# A minibinder for the Echinicola strongylocentroti CHAP domain-containing protein

Target sequence: MTDTLSIRHQVTATFLEEVGQLEVGKNNHGPAIKKYLASVGLGEGYAWCAAFVKWVLSENGLPASGANAWSPSWFPASRVIYQRNSEAKGNPQSGDVFGIYFSTKKRIAHVGFIHEWTEKYAVTVEGNTNDAGSREGDGVYRKKRLKRQIYAVADWITH

Starting binder sequence: NLFFFLKFSKTFKAMFPQFMKLVKRQLKSGGSGSDDAKEDKKEMKILAVAMAQDLREEMEANQ

All structures and changes in binding described here are computed, not measured.

## Round 1: p.Lys21Glu, p.Ala50Gly, p.Asp54Val, p.Glu58Ile

Per the model, binding moves upward with these four substitutions, and the variant becomes the running best. In the binder's second helix, Gly50 only grazes target Asn68, where alanine rested against it, and Val54 lightly touches target Gly66 and Asn68. Positions 21 and 58 make no lasting contact before or after. Binder Lys42 gains a hydrogen bond to the backbone of target Gly45, and binder Glu57 meets target Ser65. Less bulk and charge may let the helix sit closer to the target's loops, though no single substitution can be credited.

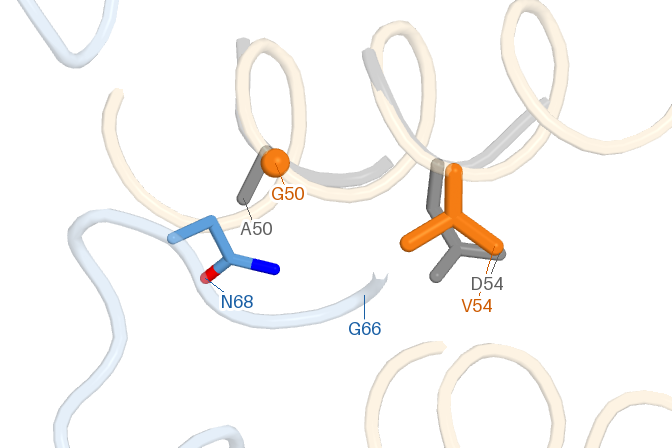
p.Ala50Gly and p.Asp54Val beside target Gly66 and Asn68, with old side chains in gray, new ones in orange and target residues in blue. Here and below, any dashes link polar atoms that lie close in one sampled model; the text follows the consensus of the predictions, so the two can differ.

## Round 2: p.Gln18Gly, p.Lys45Val, p.Ile46Ala, p.Glu57Phe

Introduced into the running best, this set is a large setback for predicted binding. The variant cannot be placed reliably on the target. In the running best, binder Gln18 lies against target Trp70, Lys45 against Leu42 and Tyr46, and Ile46 against Tyr46, Ala69 and Trp70. Shortening all three probably strips away nonpolar contact, and phenylalanine cannot reproduce binder Glu57's hydrogen bond to the backbone of target Gly66.

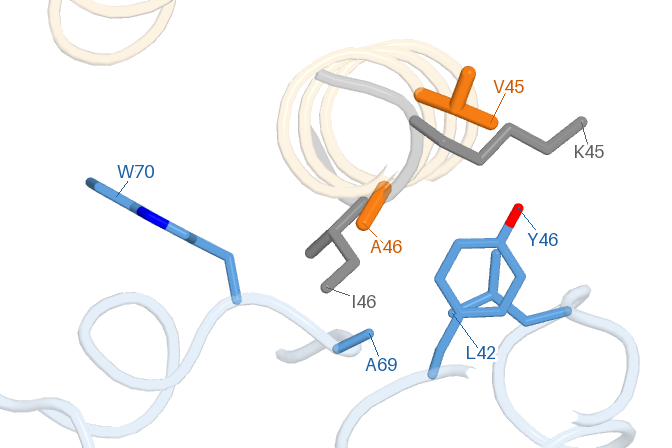
p.Ile46Ala and p.Lys45Val, laid onto the earlier design's pose, with target Leu42, Tyr46, Ala69 and Trp70.

## Round 3: p.Glu39Asp, p.Lys42Arg

This variant roughly keeps its predicted affinity, and the running best stays. Binder position 39 has no stable contact with either acid. Arg42 lies against target Tyr46 as lysine did but lacks the hydrogen bond to target Gly45, which suggests that this bond is dispensable.

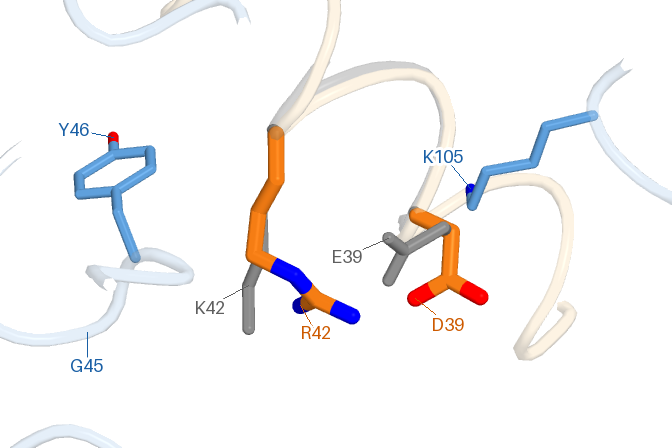
p.Lys42Arg and p.Glu39Asp with target Gly45, Tyr46 and Lys105.

## Round 4: p.Glu39Asp, p.Leu47His, p.Gly50His, p.Glu57Arg

As a variant of the running best, this design is predicted to be a much weaker binder. No trustworthy complex emerges. Since p.Glu39Asp was tolerated in round 3, suspicion falls on the others. His47 puts a polar ring where leucine met target Trp70, His50 may crowd target Asn68, and Arg57 reverses the charge beside target Ser65 and Gly66.

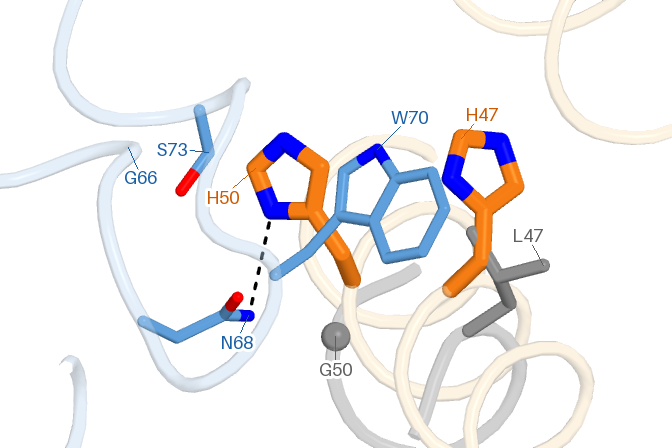
p.Gly50His and p.Leu47His with target Gly66, Asn68, Trp70 and Ser73.

## Round 5: p.Met15Val, p.Lys42Arg

This pair seems to hurt predicted binding badly. The binder's placement becomes uncertain. Arg42 was accepted in round 3, so p.Met15Val is the likelier cause. Met15 extends from the binder's first helix to target Trp70, and the shorter, branched valine may fail to reach that ring while also being less suited to a helix.

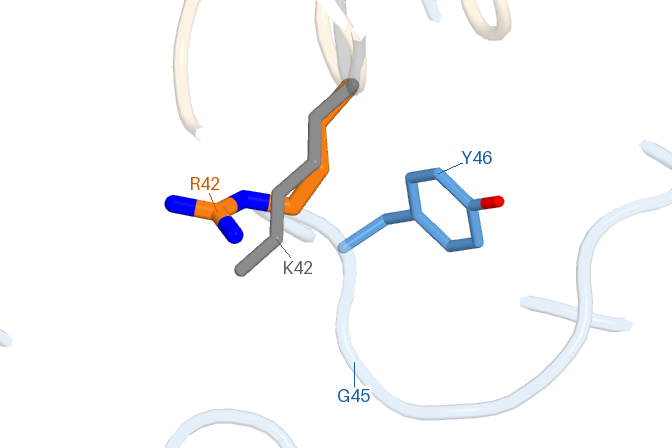
p.Lys42Arg with target Gly45 and Tyr46.

## Round 6: p.Met15Leu, p.Ile46Leu, p.Leu47Phe, p.Val54Ala

With these substitutions, binding to the target drops sharply, per the model. No dependable arrangement is found. All the new residues are hydrophobic, but binder positions 15, 46 and 47 all meet target Trp70 in the running best, and each changes shape here. The fit around that ring may therefore depend on geometry as well as hydrophobicity. Ala54 also shortens a side chain near target Gly66.

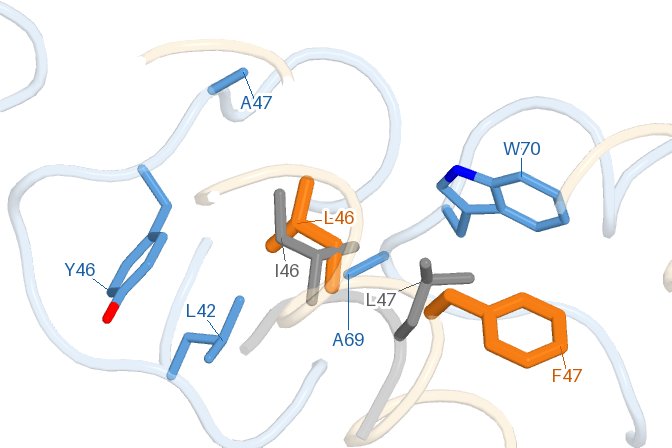
p.Ile46Leu and p.Leu47Phe with target Leu42, Tyr46, Ala47, Ala69 and Trp70.

## Round 7: p.Lys42Val, p.Glu43Val, p.Val49Met

Per the model, binding moves far downward relative to the running best. The variant has no convincing docked position. Val43 cannot form binder Glu43's salt bridge with target Arg107, a plausible cost. However, Val42 also shortens the side chain next to target Tyr46, and Met49 lengthens the one against target Gly41 and Leu42, so the cause is unresolved.

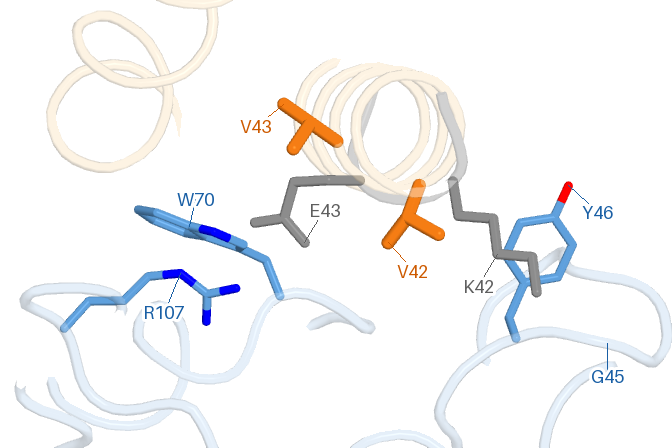
p.Lys42Val and p.Glu43Val, laid onto the earlier design's pose, with target Gly45, Tyr46, Trp70 and Arg107.

## Round 8: p.Lys7Gln, p.Phe8Leu

Introduced into the running best, this pair is an improvement for predicted binding and is carried forward. Neither old residue held a contact with the target. Gln7 now hydrogen-bonds to target Ser78 and the backbone of Ser65 and rests on Pro76, while Leu8 brushes target Ser65 and Gly66. Glutamine's neutral amide can both donate and accept hydrogen bonds, which suits this polar patch. Binder Phe3, Met15 and Val54 also settle against target Ser78, Asn68 and Gly66, respectively. Together, the substitutions appear to anchor the start of the first helix.

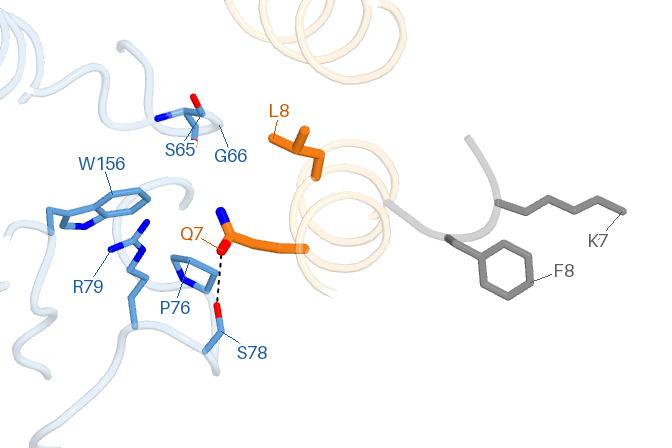
p.Lys7Gln and p.Phe8Leu, with the old binder laid onto the new pose, beside target Ser65, Gly66, Pro76, Ser78, Arg79 and Trp156.

## Round 9: p.Leu8Asp, p.Ala14Tyr, p.Glu57Val

This variant loses predicted affinity and is set aside. Tyr14 keeps alanine's contact with target Trp70 and adds Pro72, and Asp8 stays as loosely engaged as leucine. Val57 still meets target Ser65 but cannot hydrogen-bond to Gly66. Binder Gln7 loses its hold on target Ser65 and Pro76, and binder Met15 leaves target Asn68. These losses apparently outweigh the additions, which include a hydrogen bond from binder Gln53 to the backbone of target Val40.

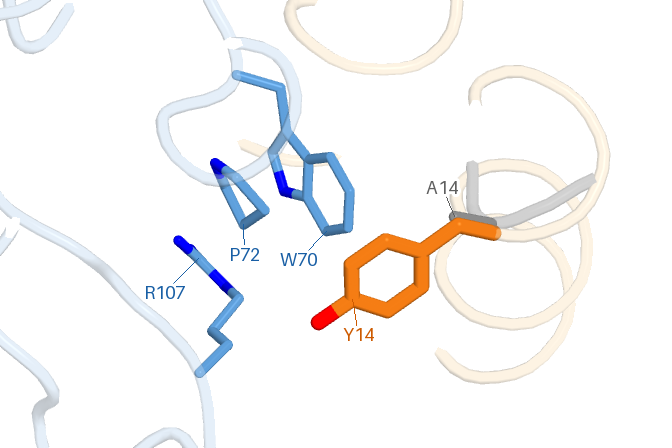
p.Ala14Tyr with target Trp70, Pro72 and Arg107.

## Round 10: p.Ile46Val, p.Gly50Val, p.Glu57Phe

As a variant of the running best, this design is expected to bind far more weakly. Its position on the target is unresolved. Val46 trims the side chain spanning target Tyr46, Ala69 and Trp70, Val50 adds a branch facing target Asn68, and Phe57 gives up the hydrogen bond to target Gly66. Any of these could unseat the second helix.

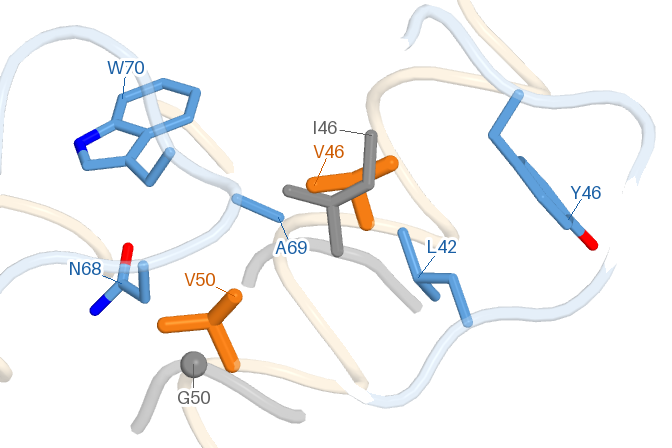
p.Ile46Val and p.Gly50Val with target Leu42, Tyr46, Asn68, Ala69 and Trp70.

## Round 11: p.Phe4His, p.Met15Asp, p.Gln18Arg, p.Leu47Phe

This combination seems to hurt modelled binding severely. Asp15 hydrogen-bonds to target Trp70 and touches Pro72, but drops methionine's contact with Asn68 and puts a charge against an aromatic surface. Arg18 leaves Trp70 and sits near target Lys105, where like charges probably repel. Phe47 retains the Trp70 contact, and His4 skims target Ser65. Binder Gln7 loses its hydrogen bonds, and gains such as a salt bridge from binder Glu43 to target Lys105 do not appear to compensate.

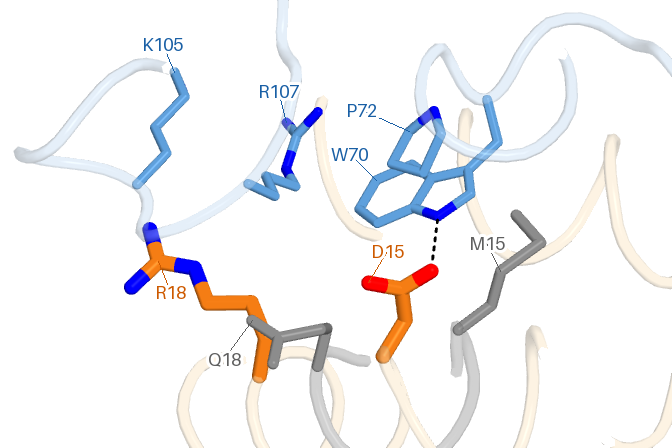
p.Met15Asp and p.Gln18Arg, with the old binder laid onto the new pose, beside target Trp70, Pro72, Lys105 and Arg107.

## Round 12: p.Gln7Lys, p.Leu8Phe, p.Lys13Leu, p.Gly50Ala

With this set, binding to the target falls steeply, per the model. Restoring Lys7 and Phe8 erases those positions' contacts with target Ser65, Gly66, Pro76 and Ser78. Position 13 remains off the interface, while Ala50 regains its fit against target Asn68. The result supports the value of the round 8 pair, although the other substitutions may contribute.

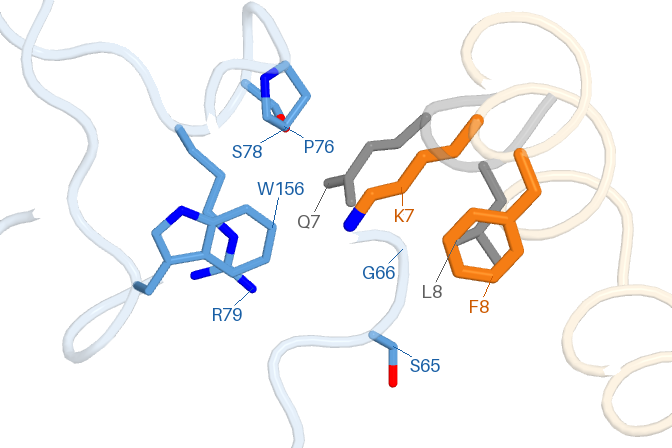
p.Gln7Lys and p.Leu8Phe with target Ser65, Gly66, Pro76, Ser78, Arg79 and Trp156.

## Round 13: p.Phe4Leu, p.Phe5Met, p.Gln18Phe, p.Lys45Pro

Per the model, binding after these substitutions moves strongly downward. No credible binding mode is found. Binder Phe4 and Phe5 had no lasting target contacts to lose. Pro45, however, removes the long side chain lying on target Leu42 and Tyr46 and probably distorts the second helix, since proline lacks a backbone NH. Phe18 may also crowd target Trp70.

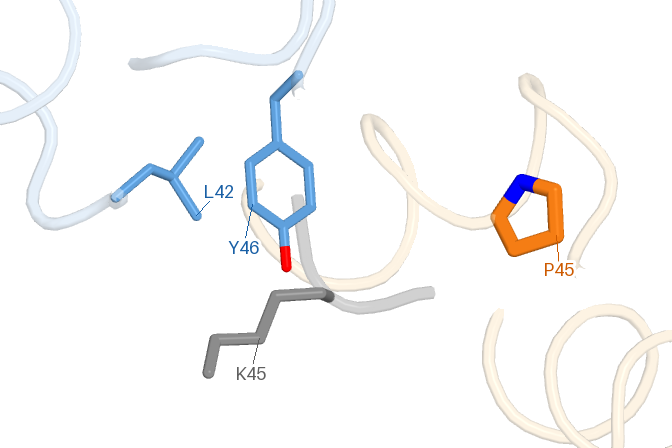
p.Lys45Pro, laid onto the earlier design's pose, with target Leu42 and Tyr46.

## Round 14: p.Thr11Ser, p.Glu39Tyr, p.Val49Met

Introduced into the running best, these substitutions are a major setback for computed binding. Ser11 trades threonine's contact with target Ser73 for a hydrogen bond to the backbone of Gly66. Met49 meets target Gly41 and Leu42 as valine did, and Tyr39 stays clear of the target. Binder Gln7 lets go of target Ser65 and Pro76, while binder Gln18 gains a hydrogen bond to target Trp70, suggesting that the first helix shifts to a less favorable position.

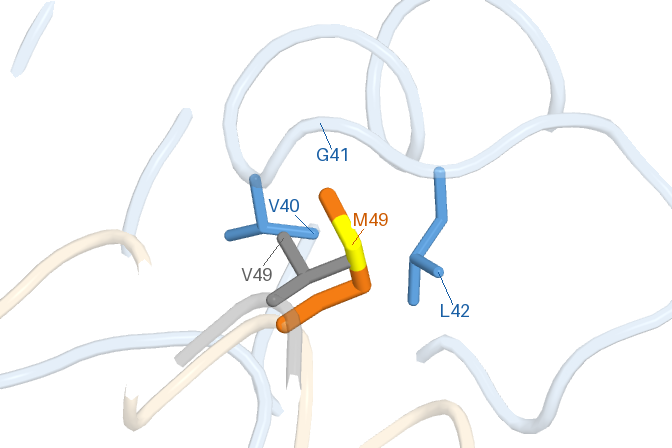
p.Val49Met with target Val40, Gly41 and Leu42.

## Round 15: p.Leu8Phe, p.Ala14Leu, p.Glu39Pro

This variant loses much of its predicted affinity. Phe8 again fails to engage the target, and Leu14 loses alanine's contact with target Trp70. Pro39 makes no contact but could strain the second helix. Binder Gln18 and Leu22 form new interactions with Trp70, while binder Gln7 slips from target Ser65 and Pro76. Once more, the first helix seems displaced.

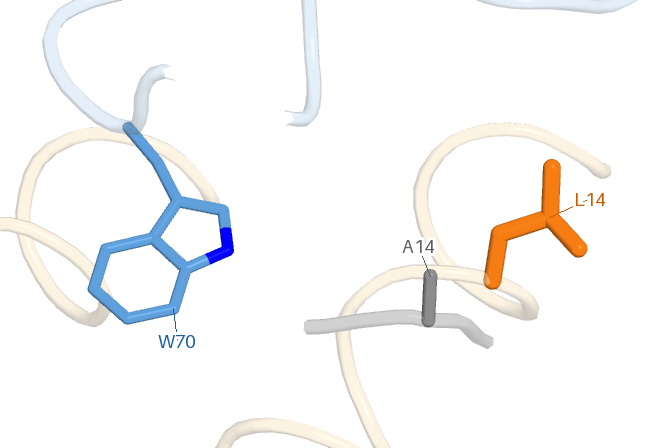
p.Ala14Leu with target Trp70.

## Round 16: p.Phe4Leu, p.Phe5Met, p.Pro17Lys

As a variant of the running best, this design is predicted to be a stronger binder and takes its place. Leu4 now grazes target Ser65, and positions 5 and 17 remain off the interface. Binder Leu8 sits more firmly on Ser65, while binder Phe3 leaves target Ser78. These small shifts hardly explain the gain; removing proline may make the first helix more regular. Because Leu4 and Met5 are accepted here, the loss in round 13 more likely came from Phe18 or Pro45.

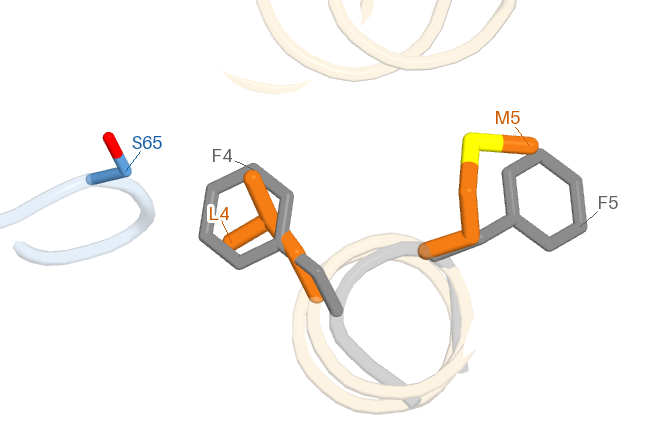
p.Phe4Leu and p.Phe5Met with target Ser65.

## Round 17: p.Lys42Val, p.Val49Leu

This pair seems not to matter much for predicted binding, and the running best stays. Val42 keeps the contact with target Tyr46 without the Gly45 hydrogen bond, echoing round 3. Leu49 meets target Gly41 and Leu42 more loosely than valine, and binder Lys45 leaves Leu42. A new salt bridge from binder Glu39 to target Lys105 may offset this. Tolerance of Val42 points toward Val43 or Met49 as the problem in round 7.

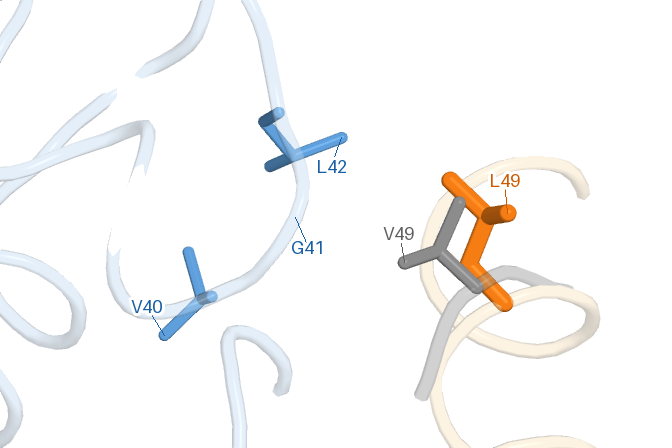
p.Val49Leu with target Val40, Gly41 and Leu42.

## The overall best design

The round 16 design, which combines the substitutions of rounds 1, 8 and 16, is predicted to bind far better than the start and has a confidently modelled interface.

Final binder sequence: NLFLMLQLSKTFKAMFKQFMELVKRQLKSGGSGSDDAKEDKKEMKILAVGMAQVLREIMEANQ

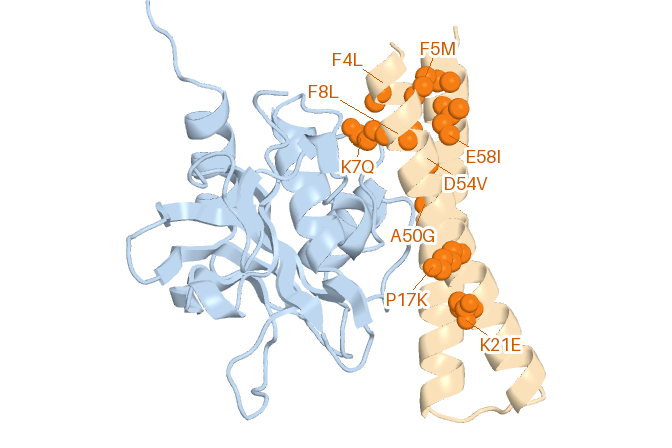
The whole final complex, with the target in pale blue, the binder in pale orange and side chains that differ from the start as orange spheres.

## What this target wants from a binder

The predictions favor a close, largely nonpolar fit around target Trp70, supplied by binder Ala14, Met15, Gln18, Ile46 and Leu47. Every variant that alters these positions fares worse, although always with other substitutions present. Binder Glu43 adds a hydrogen bond to Trp70 and a salt bridge to target Arg107, so an acid is preferred there.

Along the target's Ser65 to Asn68 loop, the favored binder residues are an amide at position 7 that also reaches target Ser78, leucine at 8, a very small residue at 50, valine at 54 and glutamate at 57 to hydrogen-bond to the backbone. Binder Thr11 covers target Ser73, while the long Lys45 and compact Val49 cover the region around target Leu42. Position 42 is more forgiving, with lysine, arginine and valine all reaching target Tyr46.

The predictions argue against bulk at position 50, phenylalanine at 8, positive charge at 18 near target Lys105, proline within the helices, and new contacts gained at the expense of Gln7's hydrogen bonds.